# An Antibody Fv against a YCII-Related Domain-Containing Protein from *Kazachstania*

Target, YCII-related domain-containing protein: MTEWCVVVMDKPGAERKKYGSLHVTGIKPIIKAGILLSGGQINDESNPPKAVGSHLQIRADTKQDVVEMLQNDPFSRYGVWDIDNAIIYRLDCVYRERLDLTL

Starting binder, an antibody Fv of heavy chain (HC) and light chain (LC), each numbered sequentially: VH: EVKLLESGPGLVQPSQTLSLTCTVSGFSIKDFQVSWVRQPPGKGLEWIAAIDHEDKKYYNSALKSRLSINRDTSKSQVFLKMNSLQTEDTAIYFCTRLNKLQLTIYWGPGTMVTVSS VL: DIQMTQSPPSLSASLGDKVTITCQASQDIRLFAAWYQQKPGKAPRQLIRYMEFPMLGTPSRFSGSGSGRDFSFSISNVASEDIASYYCLQLYSPWTFGAGTKLEIK

The structures and the binding outcomes alike are computed from modeled complexes of target and binder; none has been measured.

## 1. HC Phe32 to Ser and LC Glu52 to Met

The variant with HC Phe32 to Ser and LC Glu52 to Met is estimated to have far lower affinity than the parent sequence, which stays in place. In the parent, Phe32 (CDR-H1) packs on target Gln64 and Glu68, while Glu52 (CDR-L2) forms a salt bridge with target Lys32. Neither new side chain is placed reliably in the model. Serine is too small to replace the aromatic surface and methionine carries no charge, so loss of both contacts is a plausible cause, though the two effects cannot be separated.

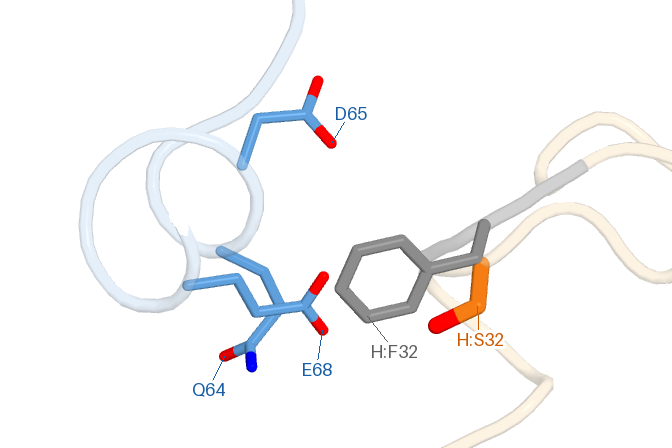
HC Phe32 to Ser near target Gln64, Asp65 and Glu68, with the old side chain in gray, the new one in orange and the target's residues in blue. In every panel, a dashed line is a polar contact in that particular model; the discussion ignores those that don't recur across predictions.

## 2. HC Lys100 to Asp and HC Leu101 to Gly

For binding to the target, HC Lys100 to Asp together with HC Leu101 to Gly is predicted to be severely harmful, and the parent sequence is kept. Both residues lie in CDR-H3. Lys100 pairs with target Asp61 and packs on Asp65; Leu101 packs on Ile35, Ala60, Asp65 and Met69. The replacements have no dependable modeled position. A likely reason is that aspartate brings negative charge to an acidic area while glycine gives up the hydrophobic side chain.

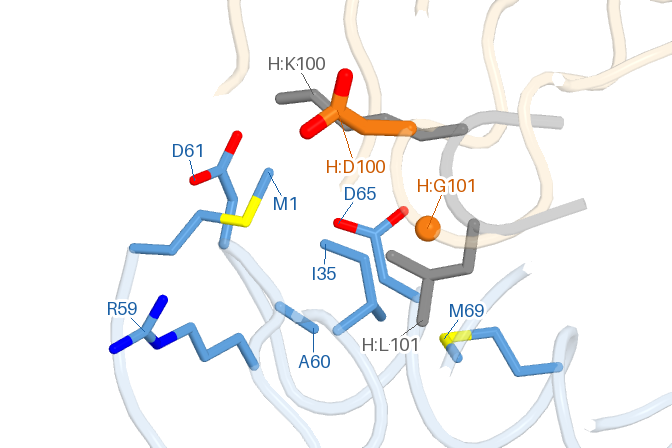
HC Lys100 to Asp and Leu101 to Gly, shown with target Met1, Ile35, Arg59, Ala60, Asp61, Asp65 and Met69.

## 3. LC Arg49 to Leu

The takeaway for LC Arg49 to Leu is that predicted binding deteriorates, so the parent sequence remains. This framework residue only grazes target Gly26 and Pro29 as arginine; as leucine it packs on Pro29. HC Gln102 also gains a hydrogen bond to target Asn72, but neighboring LC Tyr50 loses its packing on Ile30. The contacts do not clearly explain the decline, since gains accompany the loss.

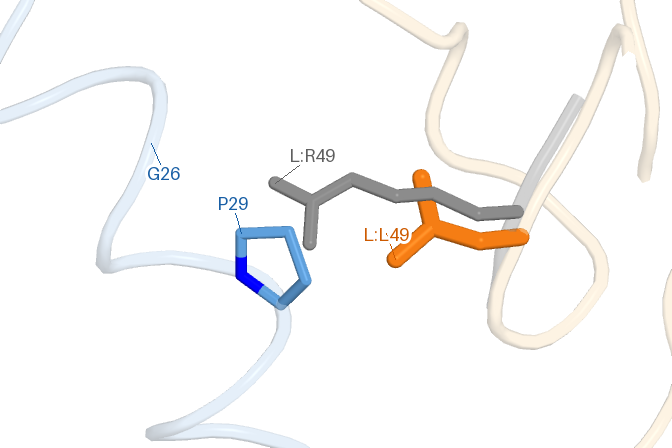
LC Arg49 to Leu beside target Gly26 and Pro29.

## 4. HC Phe32 to Trp

Computationally, the binder carrying HC Phe32 to Trp binds unfavorably compared with the parent sequence and is not adopted. Trp32 keeps the packing on target Gln64 and Glu68 and adds Asp65. Elsewhere, HC Lys100 gains a salt bridge with Asp65, and HC Gln102 packs on Met69 and hydrogen-bonds to its backbone; HC His53 loses its packing on Thr62. On contacts alone this looks like an improvement, so the predicted loss goes unexplained. A larger aromatic ring is not automatically a better one.

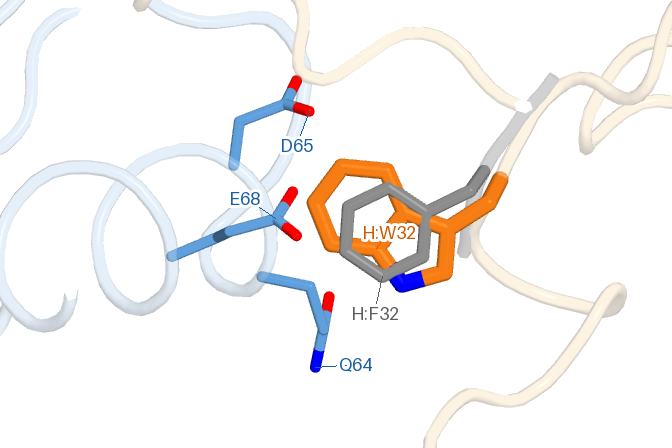
HC Phe32 to Trp with target Gln64, Asp65 and Glu68.

## 5. HC Phe32 to Arg and HC Asn99 to Gln

Against the target, the variant with HC Phe32 to Arg and HC Asn99 to Gln is predicted to perform on par with the parent sequence, which is retained. Arg32 still packs on target Gln64, hydrogen-bonds to that residue's backbone and forms a salt bridge with Glu68. In CDR-H3, Gln99 packs on Glu68 as Asn99 did, while HC Tyr106 loses its hydrogen bond to Glu68. The new polar contacts may offset what is lost, but the pair does not reveal either substitution's own effect.

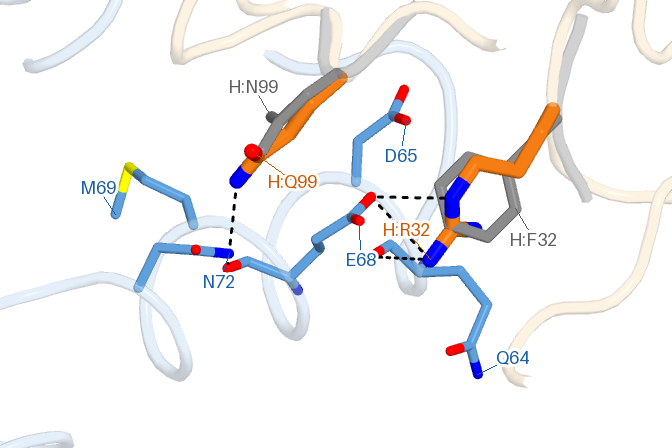
HC Phe32 to Arg and Asn99 to Gln around target Gln64, Asp65, Glu68, Met69 and Asn72.

## 6. HC Leu101 to Asp and LC Leu31 to Tyr

The variant with HC Leu101 to Asp and LC Leu31 to Tyr is estimated to have lower affinity than the parent sequence, and neither change is carried forward. Asp101 retains packing on target Met69 but loses Ile35, Ala60 and Asp65. In CDR-L1, Tyr31 keeps Lys32 and loses Ala33. HC Asp31, Phe32 and His53 gain contacts with Thr62, Asp65 and Asp61 respectively, while HC Asn99 and Tyr106 lose theirs with Glu68. A charged side chain is probably a poor match for the hydrophobic surface at position 101, although the light-chain change may contribute.

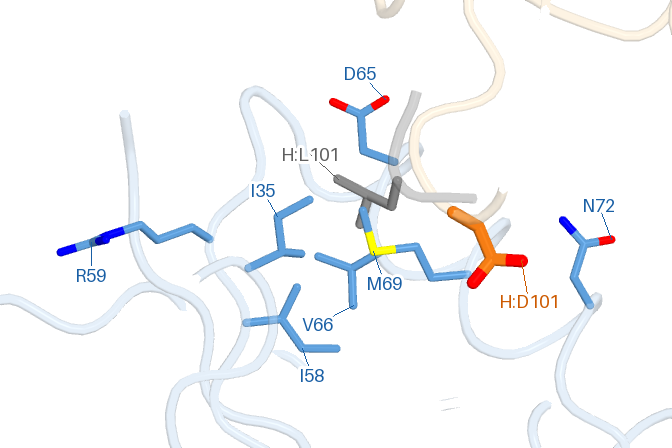
HC Leu101 to Asp among target Ile35, Ile58, Arg59, Asp65, Val66, Met69 and Asn72.

## 7. HC Leu101 to Ile and LC Ser93 to Gly

For binding to the target, HC Leu101 to Ile with LC Ser93 to Gly is predicted to be beneficial, and this variant becomes the parent sequence. Ile101 keeps all four of leucine's contacts and adds target Ile30, Ile58 and Val66. Nearby, the backbone of HC Asp31 hydrogen-bonds to Thr62, Phe32 reaches Asp65 and His53 reaches Asp61, though HC Asn99 gives up packing on Glu68. Position 93, in CDR-L3, has no steady target contact before or after. The wider hydrophobic contact suggests that isoleucine helps, but this trial alone does not isolate it.

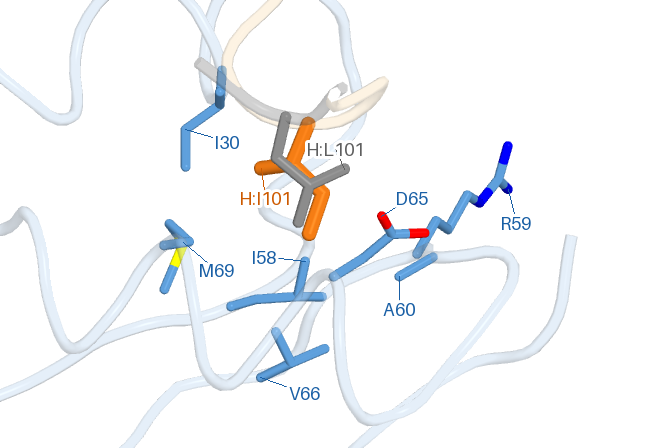
HC Leu101 to Ile with target Ile30, Ile58, Arg59, Ala60, Asp65, Val66 and Met69.

## 8. LC Phe32 to Trp and LC Phe53 to Ile

The takeaway for LC Phe32 to Trp and LC Phe53 to Ile is that predicted binding deteriorates; the parent sequence stands. In CDR-L1, residue 32 shifts its packing from target Ala33 to Ile35. In CDR-L2, Ile53 keeps Pro29 but loses Lys28. HC Lys100 also loses contact with Met1, and LC Leu31 with Ala33. The smaller, nonaromatic side chain at 53 may cover the target less well, but the blame cannot be divided between the two substitutions.

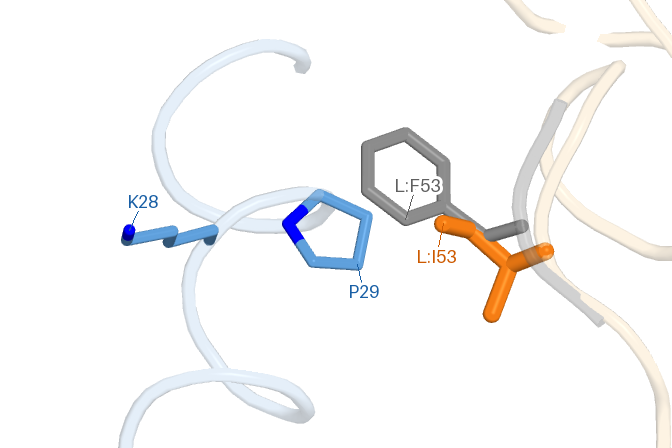
LC Phe53 to Ile facing target Lys28 and Pro29.

## 9. HC Ile101 to Lys and LC Phe53 to Leu

Computationally, the binder carrying HC Ile101 to Lys and LC Phe53 to Leu binds far less favorably than the parent sequence, which is kept. Ile101 had packed on seven target residues, most of them hydrophobic, and Phe53 on Lys28 and Pro29. No trustworthy position is modeled for either replacement. Placing a positive charge against a largely hydrophobic surface is a plausible source of trouble, with an unknown share due to Leu53.

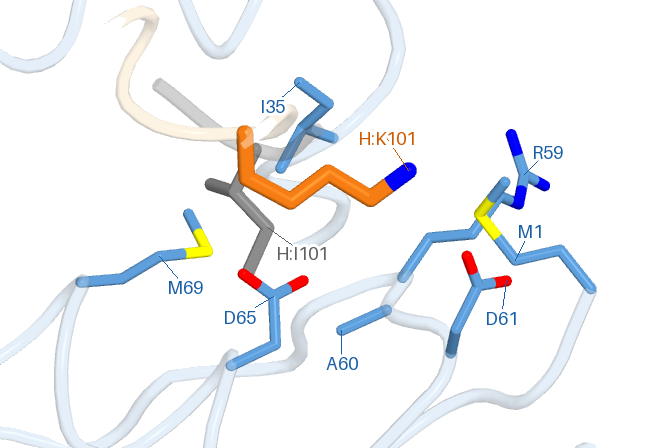
HC Ile101 to Lys near target Met1, Ile35, Arg59, Ala60, Asp61, Asp65 and Met69.

## 10. HC Ile101 to Leu

Against the target, the HC Ile101 to Leu variant is predicted to perform worse than the parent sequence, so isoleucine stays. Leu101 still packs on target Ile35, Ala60, Asp65 and Met69 but loses Ile30, Ile58 and Val66. The contacts from HC Asp31 to Thr62, Phe32 to Asp65 and His53 to Asp61 disappear as well, while HC Asn99 regains packing on Glu68. Being a single substitution, this isolates the preference: the two side chains are similarly hydrophobic, so shape probably matters here.

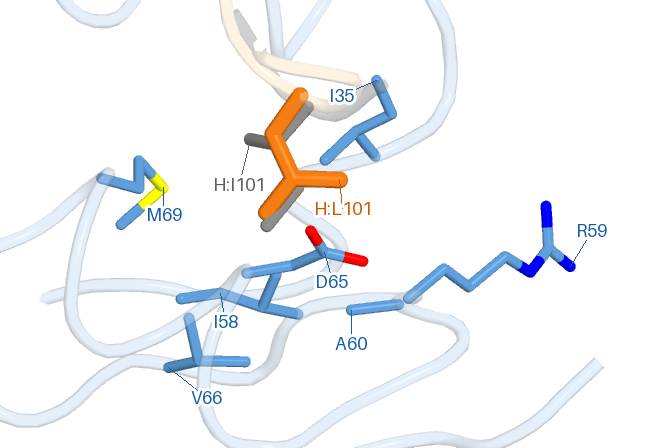
HC Ile101 to Leu with target Ile35, Ile58, Arg59, Ala60, Asp65, Val66 and Met69.

## 11. HC Gln102 to Asn and LC Phe32 to Tyr

The variant with HC Gln102 to Asn and LC Phe32 to Tyr is estimated to have lower affinity than the parent sequence, which is unchanged. In CDR-H3, Asn102 keeps packing on target Met69 but loses both its packing and its hydrogen bond with Asn72. LC Tyr32 makes only marginal contact with Ala33 and Ile35. Several gains appear elsewhere, including a hydrogen bond from HC Asn99 to the backbone of Asp65. The shorter Asn102 side chain may cost some contact, but the trial does not show which substitution matters.

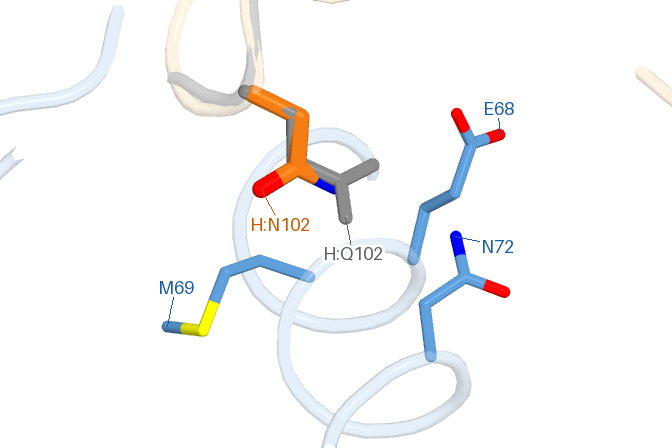
HC Gln102 to Asn beside target Glu68, Met69 and Asn72.

## 12. HC Asn99 to Gln

For binding to the target, HC Asn99 to Gln is predicted to be beneficial, and it joins the parent sequence. Asn99 had hydrogen-bonded to target Glu68. Gln99 instead packs on Glu68 and hydrogen-bonds to Asp65, including that residue's backbone; the backbone of HC Lys100 adds another hydrogen bond to Asp65. The longer amide side chain likely reaches more of this polar surface without adding charge.

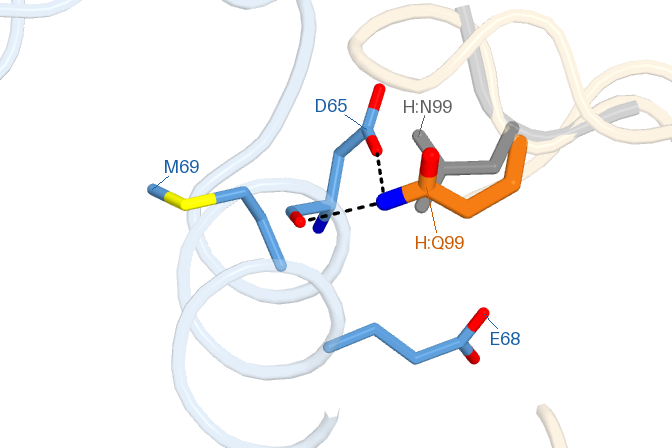
HC Asn99 to Gln with target Asp65, Glu68 and Met69.

## 13. HC Gln99 to Asp and HC Ile101 to Leu

The takeaway for HC Gln99 to Asp and HC Ile101 to Leu is that predicted binding deteriorates badly, and the parent sequence is retained. Asp99 gains a hydrogen bond to target Asn72 but gives up those to Asp65 and sits close to the like-charged Glu68. Leu101 gains Ile35 while losing Ile30, Ile58, Val66 and a backbone hydrogen bond to Asp65. Repulsion between acidic groups probably adds to the cost of leucine, already unfavorable in Trial 10.

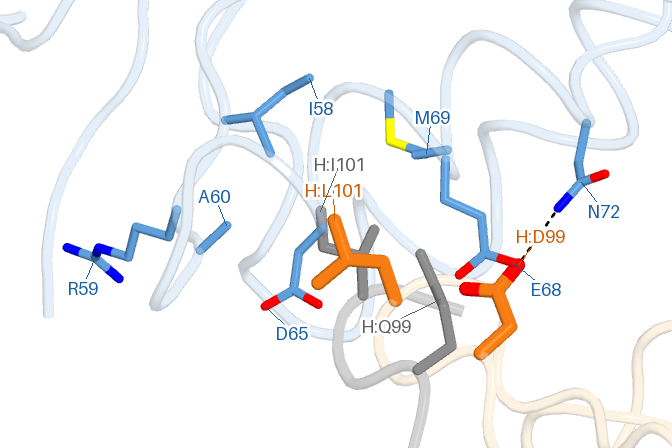
HC Gln99 to Asp and Ile101 to Leu near target Ile58, Arg59, Ala60, Asp65, Glu68, Met69 and Asn72.

## 14. HC Phe32 to Leu and LC Leu31 to Gly

Computationally, the binder carrying HC Phe32 to Leu and LC Leu31 to Gly binds far less favorably than the parent sequence, and both changes are dropped. Phe32 had packed on target Gln64, Asp65 and Glu68; Leu32 holds no steady contact. Gly31 likewise loses Lys32 and Ala33. Hydrogen bonds to Thr62 and Asp65 from HC residues 31, 99 and 100 are lost too. Reduced side-chain surface at both sites is the likely theme, with the shares unresolved.

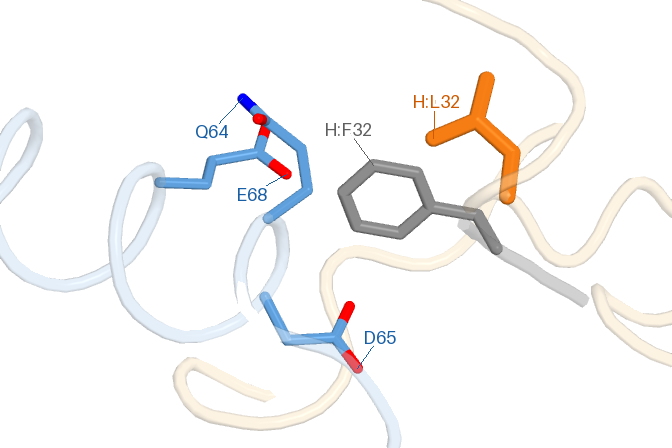
HC Phe32 to Leu by target Gln64, Asp65 and Glu68.

## 15. HC Phe32 to Arg and HC Ile101 to Leu

Against the target, the variant with HC Phe32 to Arg and HC Ile101 to Leu is predicted to perform far worse than the parent sequence, which remains. Arg32 forms salt bridges with target Asp65 and Glu68 and hydrogen-bonds to the backbone of Gln64. Yet Leu101 loses Ile30, Ile58 and Val66, and HC Gln99 loses its hydrogen bonds to Asp65. New charge pairing apparently does not compensate for these losses, though the pair leaves arginine's own effect open.

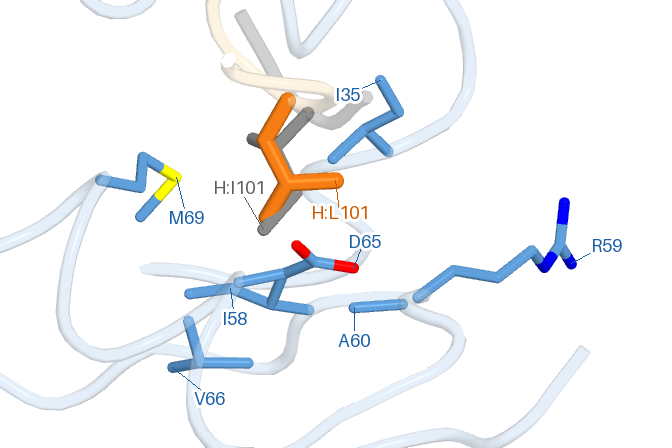
HC Ile101 to Leu with target Ile35, Ile58, Arg59, Ala60, Asp65, Val66 and Met69.

## 16. HC Gln102 to Asn and LC Glu52 to Asp

The variant with HC Gln102 to Asn and LC Glu52 to Asp is estimated to have higher affinity than the parent sequence and replaces it. The direct contacts suggest otherwise: Asn102 loses the hydrogen bond to target Asn72 and only skims Ile30, Met69 and Asn72, while the shorter Asp52 loses the salt bridge with Lys32. In compensation, perhaps, LC Phe53 packs on Thr25 and Gly26, and HC Ile101 regains Ile35. The gain belongs to the pair; neither substitution can claim it.

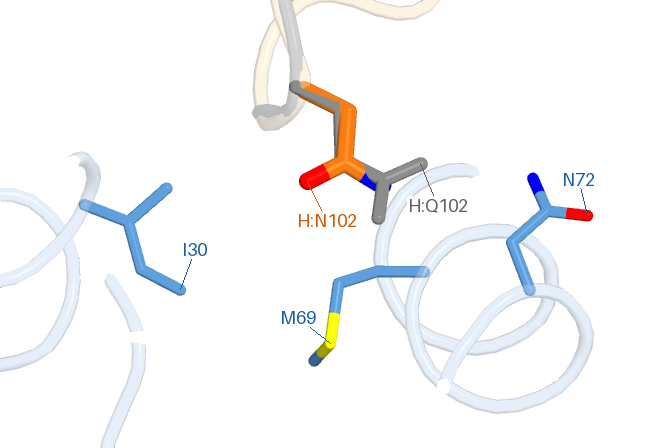
HC Gln102 to Asn near target Ile30, Met69 and Asn72.

## 17. HC Tyr58 to Ser

For binding to the target, HC Tyr58 to Ser is predicted to be inconsequential, and the parent sequence keeps its tyrosine. This CDR-H2 position has no steady target contact with either side chain. That absence probably explains why even a large change in size and aromaticity has little predicted effect.

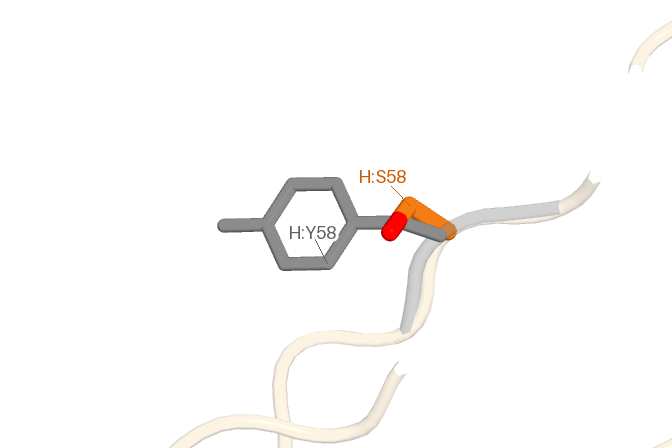
HC Tyr58 to Ser, with no target residue close enough to be drawn.

## 18. LC Leu31 to Ile

The takeaway for LC Leu31 to Ile is that predicted binding holds steady, and the parent sequence is left as it is. Leu31 packs on target Lys32; Ile31 does so too and adds Ala33. Neighboring LC Arg30 moves its hydrogen bond from the backbone of Ala33 to that of Lys32. The two side chains are alike in size and polarity, which fits the small difference.

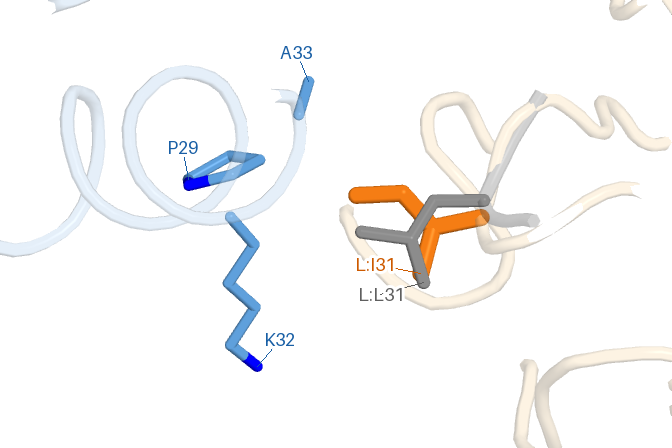
LC Leu31 to Ile with target Pro29, Lys32 and Ala33.

## The Resulting Binder

The best design overall is the variant adopted in Trial 16, predicted to bind far better than the starting Fv. It carries HC Asn99 to Gln, Leu101 to Ile and Gln102 to Asn, with LC Glu52 to Asp and Ser93 to Gly.

Final binder, HC and LC: VH: EVKLLESGPGLVQPSQTLSLTCTVSGFSIKDFQVSWVRQPPGKGLEWIAAIDHEDKKYYNSALKSRLSINRDTSKSQVFLKMNSLQTEDTAIYFCTRLQKINLTIYWGPGTMVTVSS VL: DIQMTQSPPSLSASLGDKVTITCQASQDIRLFAAWYQQKPGKAPRQLIRYMDFPMLGTPSRFSGSGSGRDFSFSISNVASEDIASYYCLQLYGPWTFGAGTKLEIK

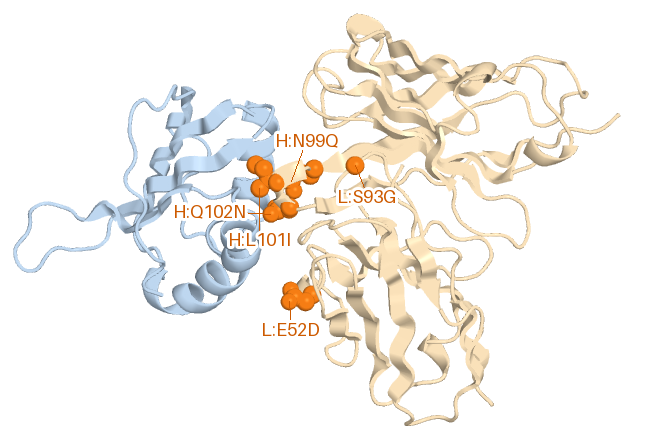
The whole final complex, with the target in pale blue, the binder in pale orange and the side chains that differ from the start as orange spheres.

## What This Target Wants from a Binder

The predictions favor a CDR-H3 that joins a hydrophobic center to polar and positively charged neighbors. HC 101 is the clearest case: isoleucine suits the surface formed by target Ile30, Ile35, Ile58, Ala60, Val66 and Met69. Leucine is worse when tested alone, and aspartate and lysine appear only in losing pairs.

Around that center, the target is acidic. HC Arg97 pairs with Glu68 and HC Lys100 with Asp61, so positive charge is a sensible choice at both, although Arg97 was never varied and Lys100 only within a pair. At HC 99, a neutral glutamine is favored over asparagine; aspartate is best avoided, with the caution that it was tested alongside Leu101.

HC 32 favors phenylalanine. Tryptophan alone is worse, serine and leucine fall in losing pairs, and arginine gives mixed results depending on its partner.

On the light chain, the predictions favor keeping Phe32 and Phe53 against the target's Thr25 to Ala33 stretch, since every replacement tried belongs to a losing pair. Tyr50 packs there as well but was not tested. Position 31 accepts leucine or isoleucine, and Arg49 is better kept than changed to leucine. Asparagine at HC 102 and aspartate at LC 52 are favored together, for reasons the contacts leave unclear. HC 58 makes no steady contact and appears tolerant, at least of serine.